# Redesigning a minibinder against DEHA2F17556p

Our target was DEHA2F17556p from Debaryomyces.

Target sequence: MFELYGGAVTTVLPAGIVDVSDMREVPDNQEVFIIEDGDKDVSIIFDLLEQVDAQDINAALRMHIDDMLETNQFTMMEEIDSKVLNTKIHTCYVNCKNSIHLVSLIRLSKVETDIVISMHVGESDIEAVMDKYYGIFKVAGENFNIKNWELFN

Starting binder: MTALEFLRAYGGLPNRIYARYRRRLDARPGLSPRERARLRYRAQERAFREALRRAGLPYDPSLFRIIFGYLPRRPPERFDDRRR

Predicted starting complex, target first:
């Protein structure tokens, strides 16, 4: 079990992950980790964001991805049930020229928050990314658990 | 160069450059949390570009994203992370 946001959130992340906040200033609403994988750059990022004004999931993802990557092209993957949060996790990927970005959206309307979990992989082959990293990404989202809801006050 | 190799060898340089920009931003009144987050993100990228230039390294936007994330410009207005 891995603690985020001062213990207000827990999740599951692989052993040996590096917390970037030990090396540079990370915004209060963000957690950034680097996964060492030989010669590849891989990060997983948790963002607590103001919920965008869109009811349609595709529209919401489009707004977030445009903000993140200046594109509105993405490919929907699966919809996962978060039993912990009792809500849906909407996953997609964005294929950039030299990288693939995995993106999950969890919408918490009661606190007007969109949770965006993302993974940047310096690999252009989606099958390779799915084989090696999607499991880590999926587990992190499925186990994303809010222990202290005062985080949103 | 990997993100961790950069951070271990050069991580102090972008932090020092960013600190100057950060002080100016923190002194500005009237910025919403969203505006402040957006300006801090831009300042971090500018500091990173300058750090690479001073180190004689080519600019790599993928390296910036790995280290600094996608720093979304829309933090919740009522967010309070007491761990900081």
């Amino acid at each position: 079990m891995f603690e985020l946001y001062g213990g207000a959130v827990t999740t599951v992340l692989p052993a040996g992950i590096v917390d970037v906040s030990d090396m540079r200033e990370v915004p209060d609403n963000q957690e950034v980790f680097i996964i060492e994988d030989g010669d590849k750059d891989v990060s997983i990022i948790f963002d607590l964001l103001e919920q965008v004004d869109a009811q349609d999931i595709n529209a919401a993802l489009r707004m977030h991805i445009d903000d993140m990557l200046e594109t509105n092209q993405f490919t929907m993957m699966e919809e996962i049930d978060s039993k912990v949060l009792n809500t849906k996790i909407h996953t997609c990927y964005v294929n950039c020229k030299n990288s693939i970005h995995l993106v999950s959206l969890i919408r918490l309307s009661k606190v007007e928050t969109d949770i965006v979990i993302s993974m940047h992989v310096g690999e252009s082959d989606i099958e390779a990314v799915m084989d090696k990293y999607y499991g880590i990404f999926k587990v992190a989202g499925e186990n994303f658990n809010i222990k202290n809801w005062e985080l949103f006050n | 160069m990997t993100a961790l190799e950069f951070l271990r060898a050069y991580g102090g340089l972008p932090n020092r450059i960013y600190a100057r920009y950060r002080r100016r931003l923190d002194a500005r009144p009237g910025l919403s949390p969203r505006e402040r987050a957006r300006l801090r993100y831009r300042a971090q990228e500018r500091a990173f570009r300058e750090a690479l230039r001073r180190a004689g390294l080519p600019y790599d936007p993928s390296l910036f994203r790995i280290i600094f994330g996608y720093l979304p410009r829309r933090p919740p207005e009522r967010f309070d992370d007491r761990r900081r």

Every structure and every effect on binding here was computed, and none was measured.

## 1. Binder positions 74 and 76

Carrying p.Arg74Ile and p.Pro76Asn, the modelled complex appeared less stable than the starting design, which remained the running best. In the binder's C-terminal loop, Asn76 gained hydrogen bonds to target Leu48 and Thr113. Ile74, however, could not keep arginine's salt bridge to target Asp67, and that loss may have outweighed the gain.

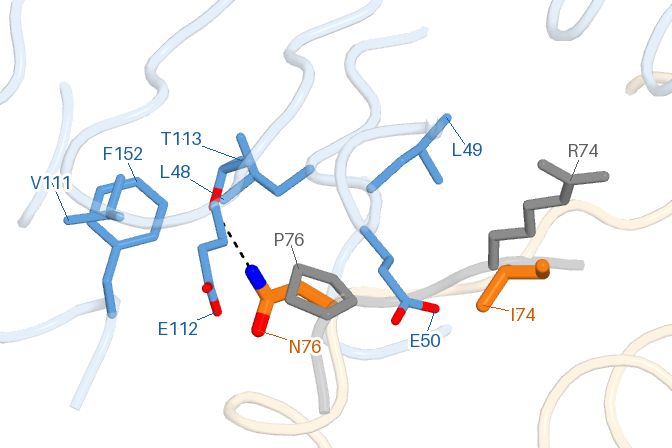
Here are p.Pro76Asn and p.Arg74Ile near target Leu48, Glu50 and Thr113, with old side chains gray, new ones orange and target residues blue. The close-ups each come from a single predicted structure, whose polar contacts are dashed; some don't hold up in repeat predictions, and the text doesn't count them.

## 2. Binder positions 71 and 76

The p.Leu71Glu, p.Pro76Leu candidate's predicted affinity increased, making it the running best. Glu71 only brushed target Asp67. Leu76 kept proline's packing against target Leu48 and Leu49, reached Thr113, and formed a backbone hydrogen bond with Leu48. Proline has no amide hydrogen to donate, so freeing that backbone plausibly helped.

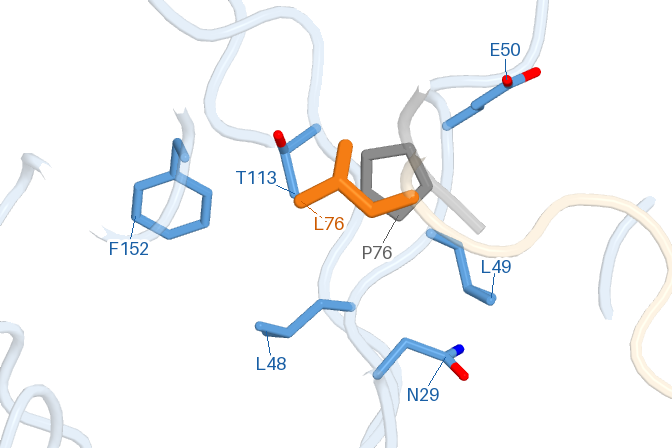
This is p.Pro76Leu beside target Leu48, Leu49 and Thr113.

## 3. Binder positions 3 and 70

Grafting p.Ala3Val and p.Tyr70Glu onto the running best loosened its predicted grip, so both were dropped. Val3, in the first helix, added packing against target Asp41. But Tyr70 had rested against target Asp47, Met68 and His120, whereas Glu70 hardly engaged anything, and the binder shifted. A carboxylate probably sat poorly near target Asp67.

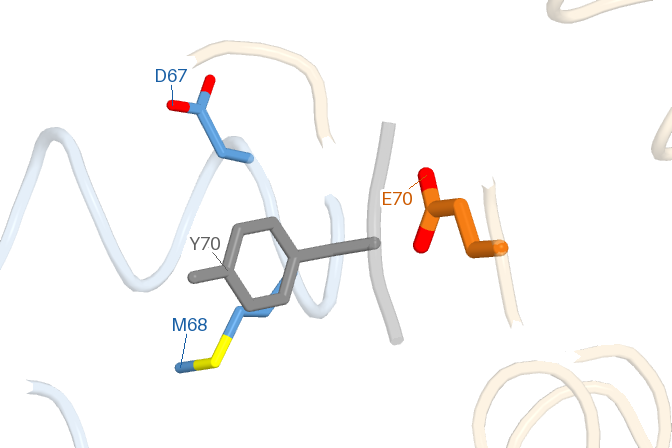
We see p.Tyr70Glu near target Asp67 and Met68, with the old binder laid onto the new pose.

## 4. Binder positions 62 and 76

With p.Ser62Glu and p.Leu76Lys, the modelled complex appeared more stable, and this became the running best. Glu62, in the third helix, hydrogen-bonded to target His120, where serine had lacked a steady contact. Lys76 still packed against target Leu48 and Leu49, while reaching the backbones of Val111 and Glu112 with hydrogen bonds. Either replacement could have been responsible.

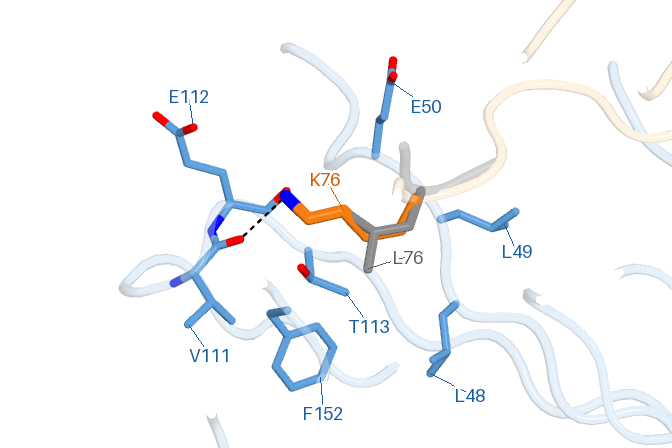
Here p.Leu76Lys appears with target Leu48, Leu49, Val111 and Glu112.

## 5. Binder positions 62, 70, 71 and 76

With p.Glu62Ser, p.Tyr70Pro, p.Glu71Pro and p.Lys76Pro, predicted affinity decreased sharply, and the running best stood. Ser62 lost the hydrogen bond to target His120, Pro70 retained only target Met68, and Pro71 made no steady contact. Pro76 gave up all of lysine's hydrogen bonds. So many prolines may also have constrained the loop, since binder Arg74 lost its salt bridge too.

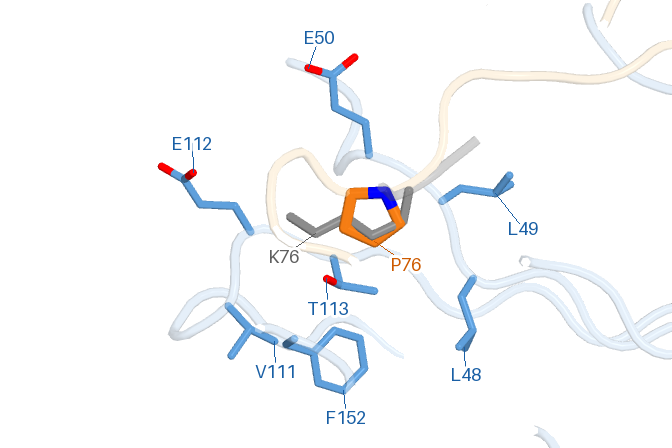
This is p.Lys76Pro among target Leu48, Leu49, Thr113 and Phe152.

## 6. Binder positions 8, 65, 74 and 81

Grafting on p.Arg8Tyr, p.Arg65Trp, p.Arg74Ile and p.Asp81Tyr greatly loosened the predicted grip, and none was kept. The binder shifted, and the salt bridges from its Arg8 and Arg74 to target Glu36 and Asp67 disappeared. Trp65 left target His120 for Arg24, while Tyr81 merely grazed target Leu151. Stripping positive charges from an acidic interface was probably costly.

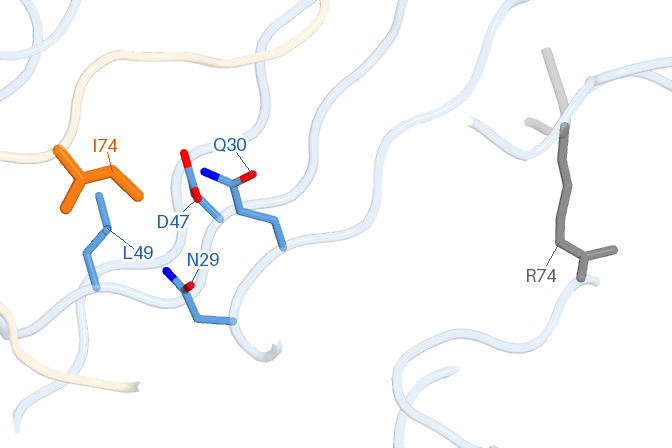
We see p.Arg74Ile near target Asp47 and Leu49, with the old binder laid onto the new pose.

## 7. Binder positions 14, 63, 72 and 73

Carrying p.Pro14Tyr, p.Leu63Asn, p.Pro72Lys and p.Arg73Tyr, the modelled complex appeared more stable, giving us a new running best. Neither proline had steadily touched the target. Now Tyr14, in the first helix, packed against target Arg24, and Lys72 formed a salt bridge with target Glu70. Tyr73 kept arginine's contact with target Asp67, adding Leu49 and a hydrogen bond to Asp47. Asn63 stayed clear. The added contacts may have shared the credit.

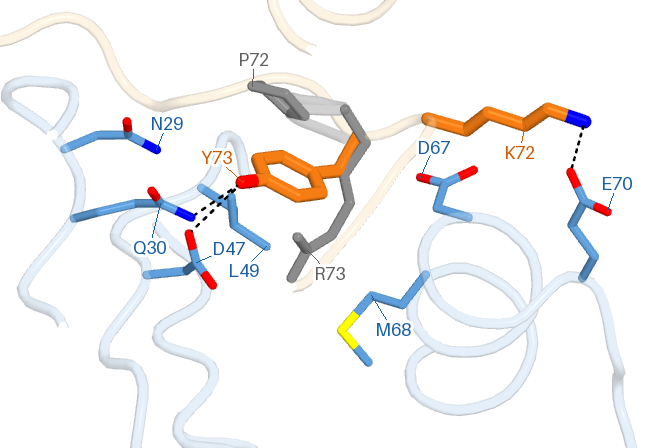
Here are p.Arg73Tyr and p.Pro72Lys with target Asp47, Leu49, Asp67 and Glu70.

## 8. Binder positions 18, 66, 75 and 77

The p.Tyr18Leu, p.Ile66Ser, p.Pro75Glu and p.Glu77Pro candidate's predicted affinity decreased, so it was set aside. Leu18 and Glu75 kept their predecessors' contacts with target Glu25 and Asn29, and Pro77 lost only a glancing one. Look instead at the third helix: Ser66 still bonded through its backbone to target Ser43, but seemed too small to cover Ile34 and Asp41 as isoleucine had.

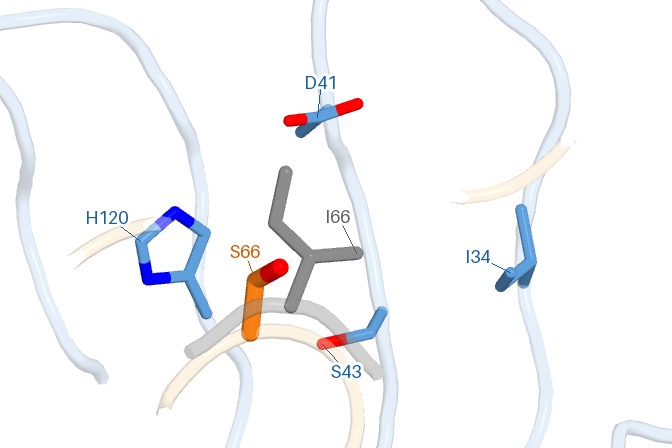
This is p.Ile66Ser facing target Ile34, Asp41, Ser43 and His120.

## 9. Binder positions 2, 44, 68 and 73

Adding p.Thr2Tyr, p.Gln44Trp, p.Phe68Tyr and p.Tyr73Ser greatly loosened the predicted grip, leaving the running best in place. Tyr2 and Trp44 firmed up contacts with target Asp39 and Pro27, respectively. But Tyr68 traded packing on target Arg24 for a backbone hydrogen bond, and Ser73 held target Asp67 while losing Asp47 and Leu49. That lost packing may have mattered more.

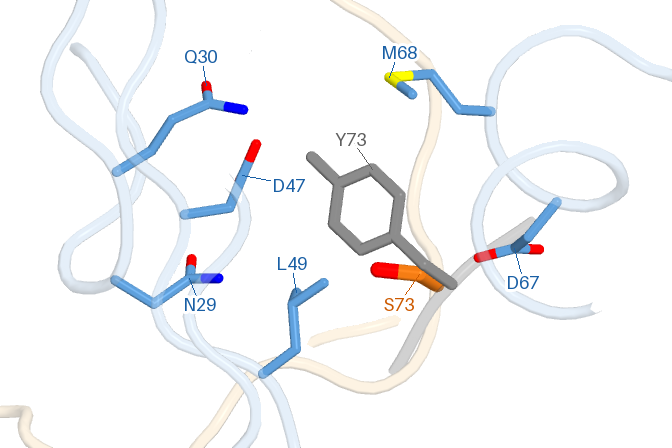
We see p.Tyr73Ser near target Asp47, Leu49 and Asp67.

## 10. Binder positions 3 and 44

With p.Ala3Ser and p.Gln44Arg, the modelled complex appeared less stable, and neither was retained. Locally, both looked attractive: Ser3 added a hydrogen bond to target Asp41, and Arg44, in the second helix, formed a salt bridge with target Glu25. Elsewhere, binder Leu4, Arg34 and Glu62 lost polar links. The contacts offered no clear explanation.

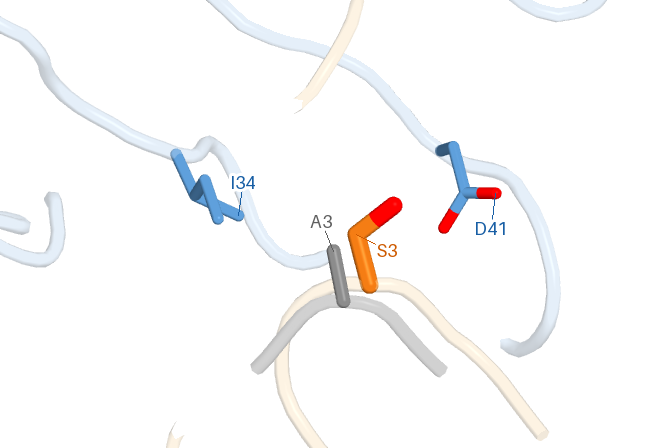
Here p.Ala3Ser sits beside target Ile34 and Asp41.

## 11. Binder positions 54, 70, 75 and 76

The p.Arg54Leu, p.Tyr70Gly, p.Pro75Leu and p.Lys76Leu candidate's predicted affinity increased, and it became the running best. Leu54 stayed off the interface, Gly70 only skimmed target Met68, and Leu75 kept proline's contact with target Asn29. Leu76 lost lysine's polar bonds but packed against target Leu49 and Glu50. These contacts hardly explained a gain. Perhaps a more flexible loop settled better, as binder Lys72 now reached target Leu49.

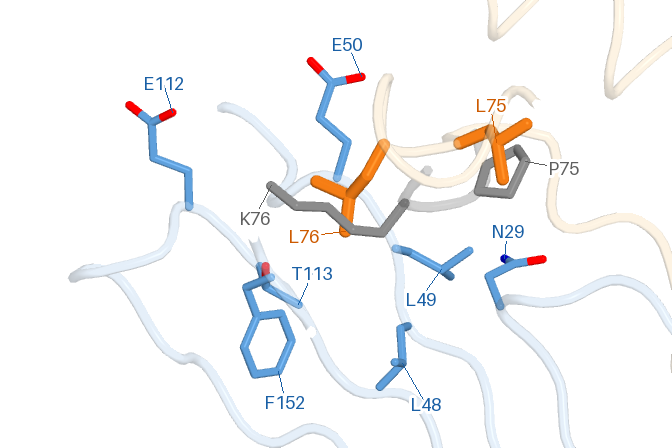
These are p.Lys76Leu and p.Pro75Leu near target Asn29, Leu49 and Glu50.

## 12. Binder positions 71 and 78

Grafting p.Glu71Tyr and p.Arg78Thr onto the running best loosened its predicted grip, so both were discarded. Tyr71 preserved glutamate's backbone bond with target Met68. Arg78 had hydrogen-bonded to the backbone of target Leu151 and packed against Asn153. The shorter threonine scarcely reached that end of the target, a likely contributor.

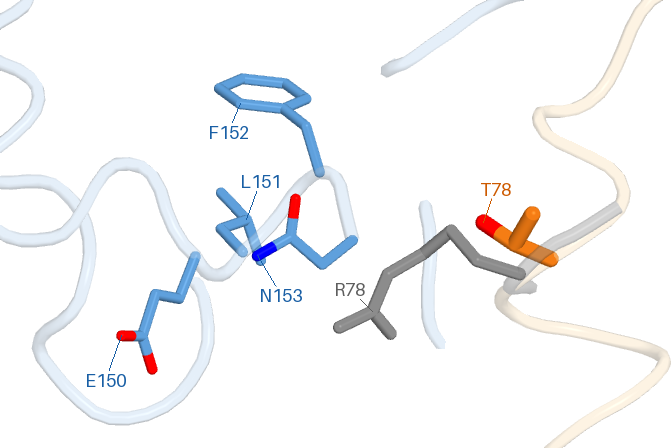
This is p.Arg78Thr near target Leu151, Phe152 and Asn153.

## 13. Binder positions 4, 66, 70 and 79

Carrying p.Leu4Ser, p.Ile66Ser, p.Gly70Leu and p.Phe79Tyr, the modelled complex appeared far less stable, and the running best stayed. Ser4 gained hydrogen bonds but abandoned the hydrophobic target residues Val18 and Met23. Ser66 lost packing on target Asp41, and Tyr79 lost target Leu151. Leu70's new packing against target Met68, Leu69 and His101 apparently could not compensate.

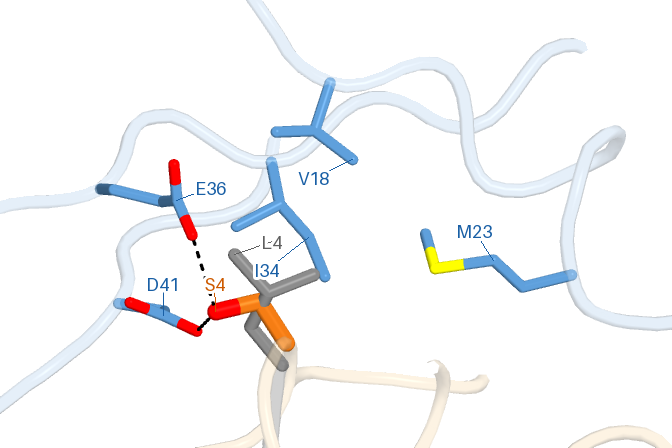
We see p.Leu4Ser with target Val18, Met23, Glu36 and Asp41.

## 14. Binder positions 72 and 73

The p.Lys72Pro, p.Tyr73Arg candidate's predicted affinity decreased steeply, so these reversions were rejected. Lys72 had lain against target Leu49 and Met68 and formed a salt bridge with Asp47; proline held none of these. Arg73 did gain a salt bridge to target Asp67, which made the missing lysine the likelier cause.

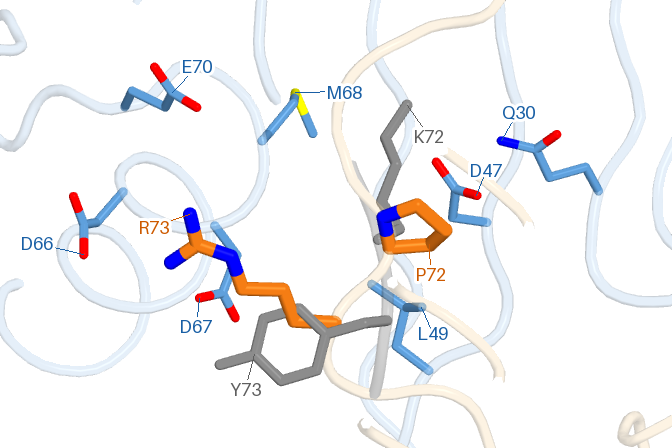
Here are p.Lys72Pro and p.Tyr73Arg near target Asp47, Leu49, Asp67 and Met68.

## 15. Binder positions 2, 15, 34 and 76

Grafting on p.Thr2Trp, p.Asn15His, p.Arg34Glu and p.Leu76Tyr greatly loosened the predicted grip, and the running best was unchanged. Trp2 still bonded to target Asp41, through its backbone. His15 lost asparagine's hydrogen bond to target Glu25, and Tyr76 lost target Leu49. In the second helix, Glu34 forfeited the salt bridge to target Glu50 and may have repelled that acid.

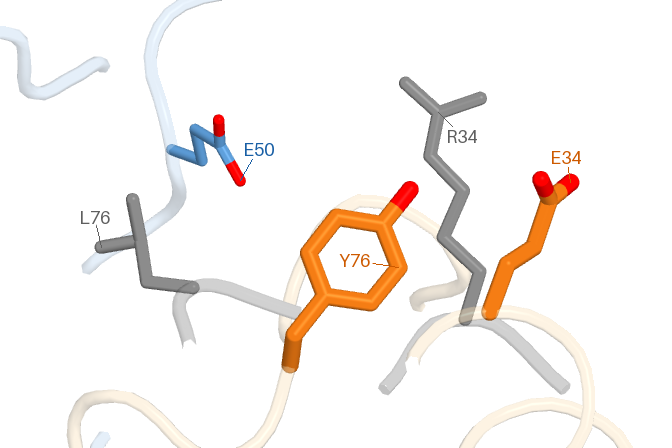
We see p.Leu76Tyr and p.Arg34Glu with target Glu50, the old binder laid onto the new pose.

## 16. Binder positions 66 and 72

With p.Ile66His and p.Lys72Val, the modelled complex appeared far less stable, and neither was kept. His66 retained the backbone bond to target Ser43 but packed against His120 instead of Asp41. Val72, short and uncharged, lost all of lysine's contacts. Like proline before it, it suggested that this position needed reach and positive charge.

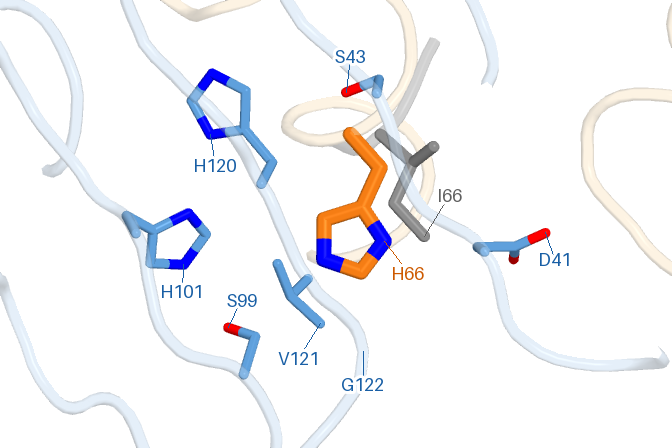
This is p.Ile66His among target Asp41, Ser43 and His120.

## What the predictions favored

Candidate 11 was the overall best, with a confidently modelled interface and predicted binding far better than at the start. It accumulated the changes from candidates 2, 4, 7 and 11.

Final binder: MTALEFLRAYGGLYNRIYARYRRRLDARPGLSPRERARLRYRAQERAFREALRLAGLPYDPENFRIIFGGEKYRLLERFDDRRR

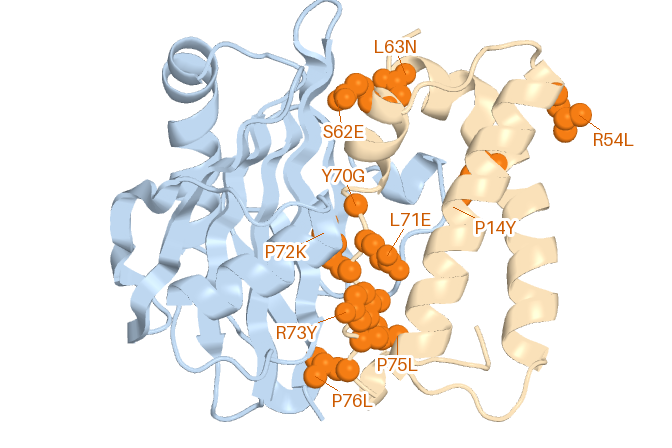
The whole final complex shows the target in pale blue, the binder in pale orange and side chains that differ from the start as orange spheres.

So what did this target want? Replacements always came in groups, so these preferences were inferences. The predictions favored positive binder side chains facing target acids: Arg8 at Glu36, Arg34 at Glu50, Lys72 at Asp47 and Arg74 at Asp67. The long Arg78 reached the target's C-terminus.

They also favored hydrophobic or aromatic packing, with binder Leu4 on target Val18 and Met23, Tyr14 and Phe68 on Arg24, Ile66 on Asp41, Tyr73 on Asp67, and Phe79 on Leu48 and Leu151. Binder position 76 accepted leucine or lysine against target Leu49, while position 70 could shrink to glycine.

The predictions argued against removing those positive charges, putting serine at binder positions 4, 66 or 73, and returning proline to 72 or 76. Extra hydrogen bonds or bulk rarely seemed to repay the loss of an established salt bridge or hydrophobic contact.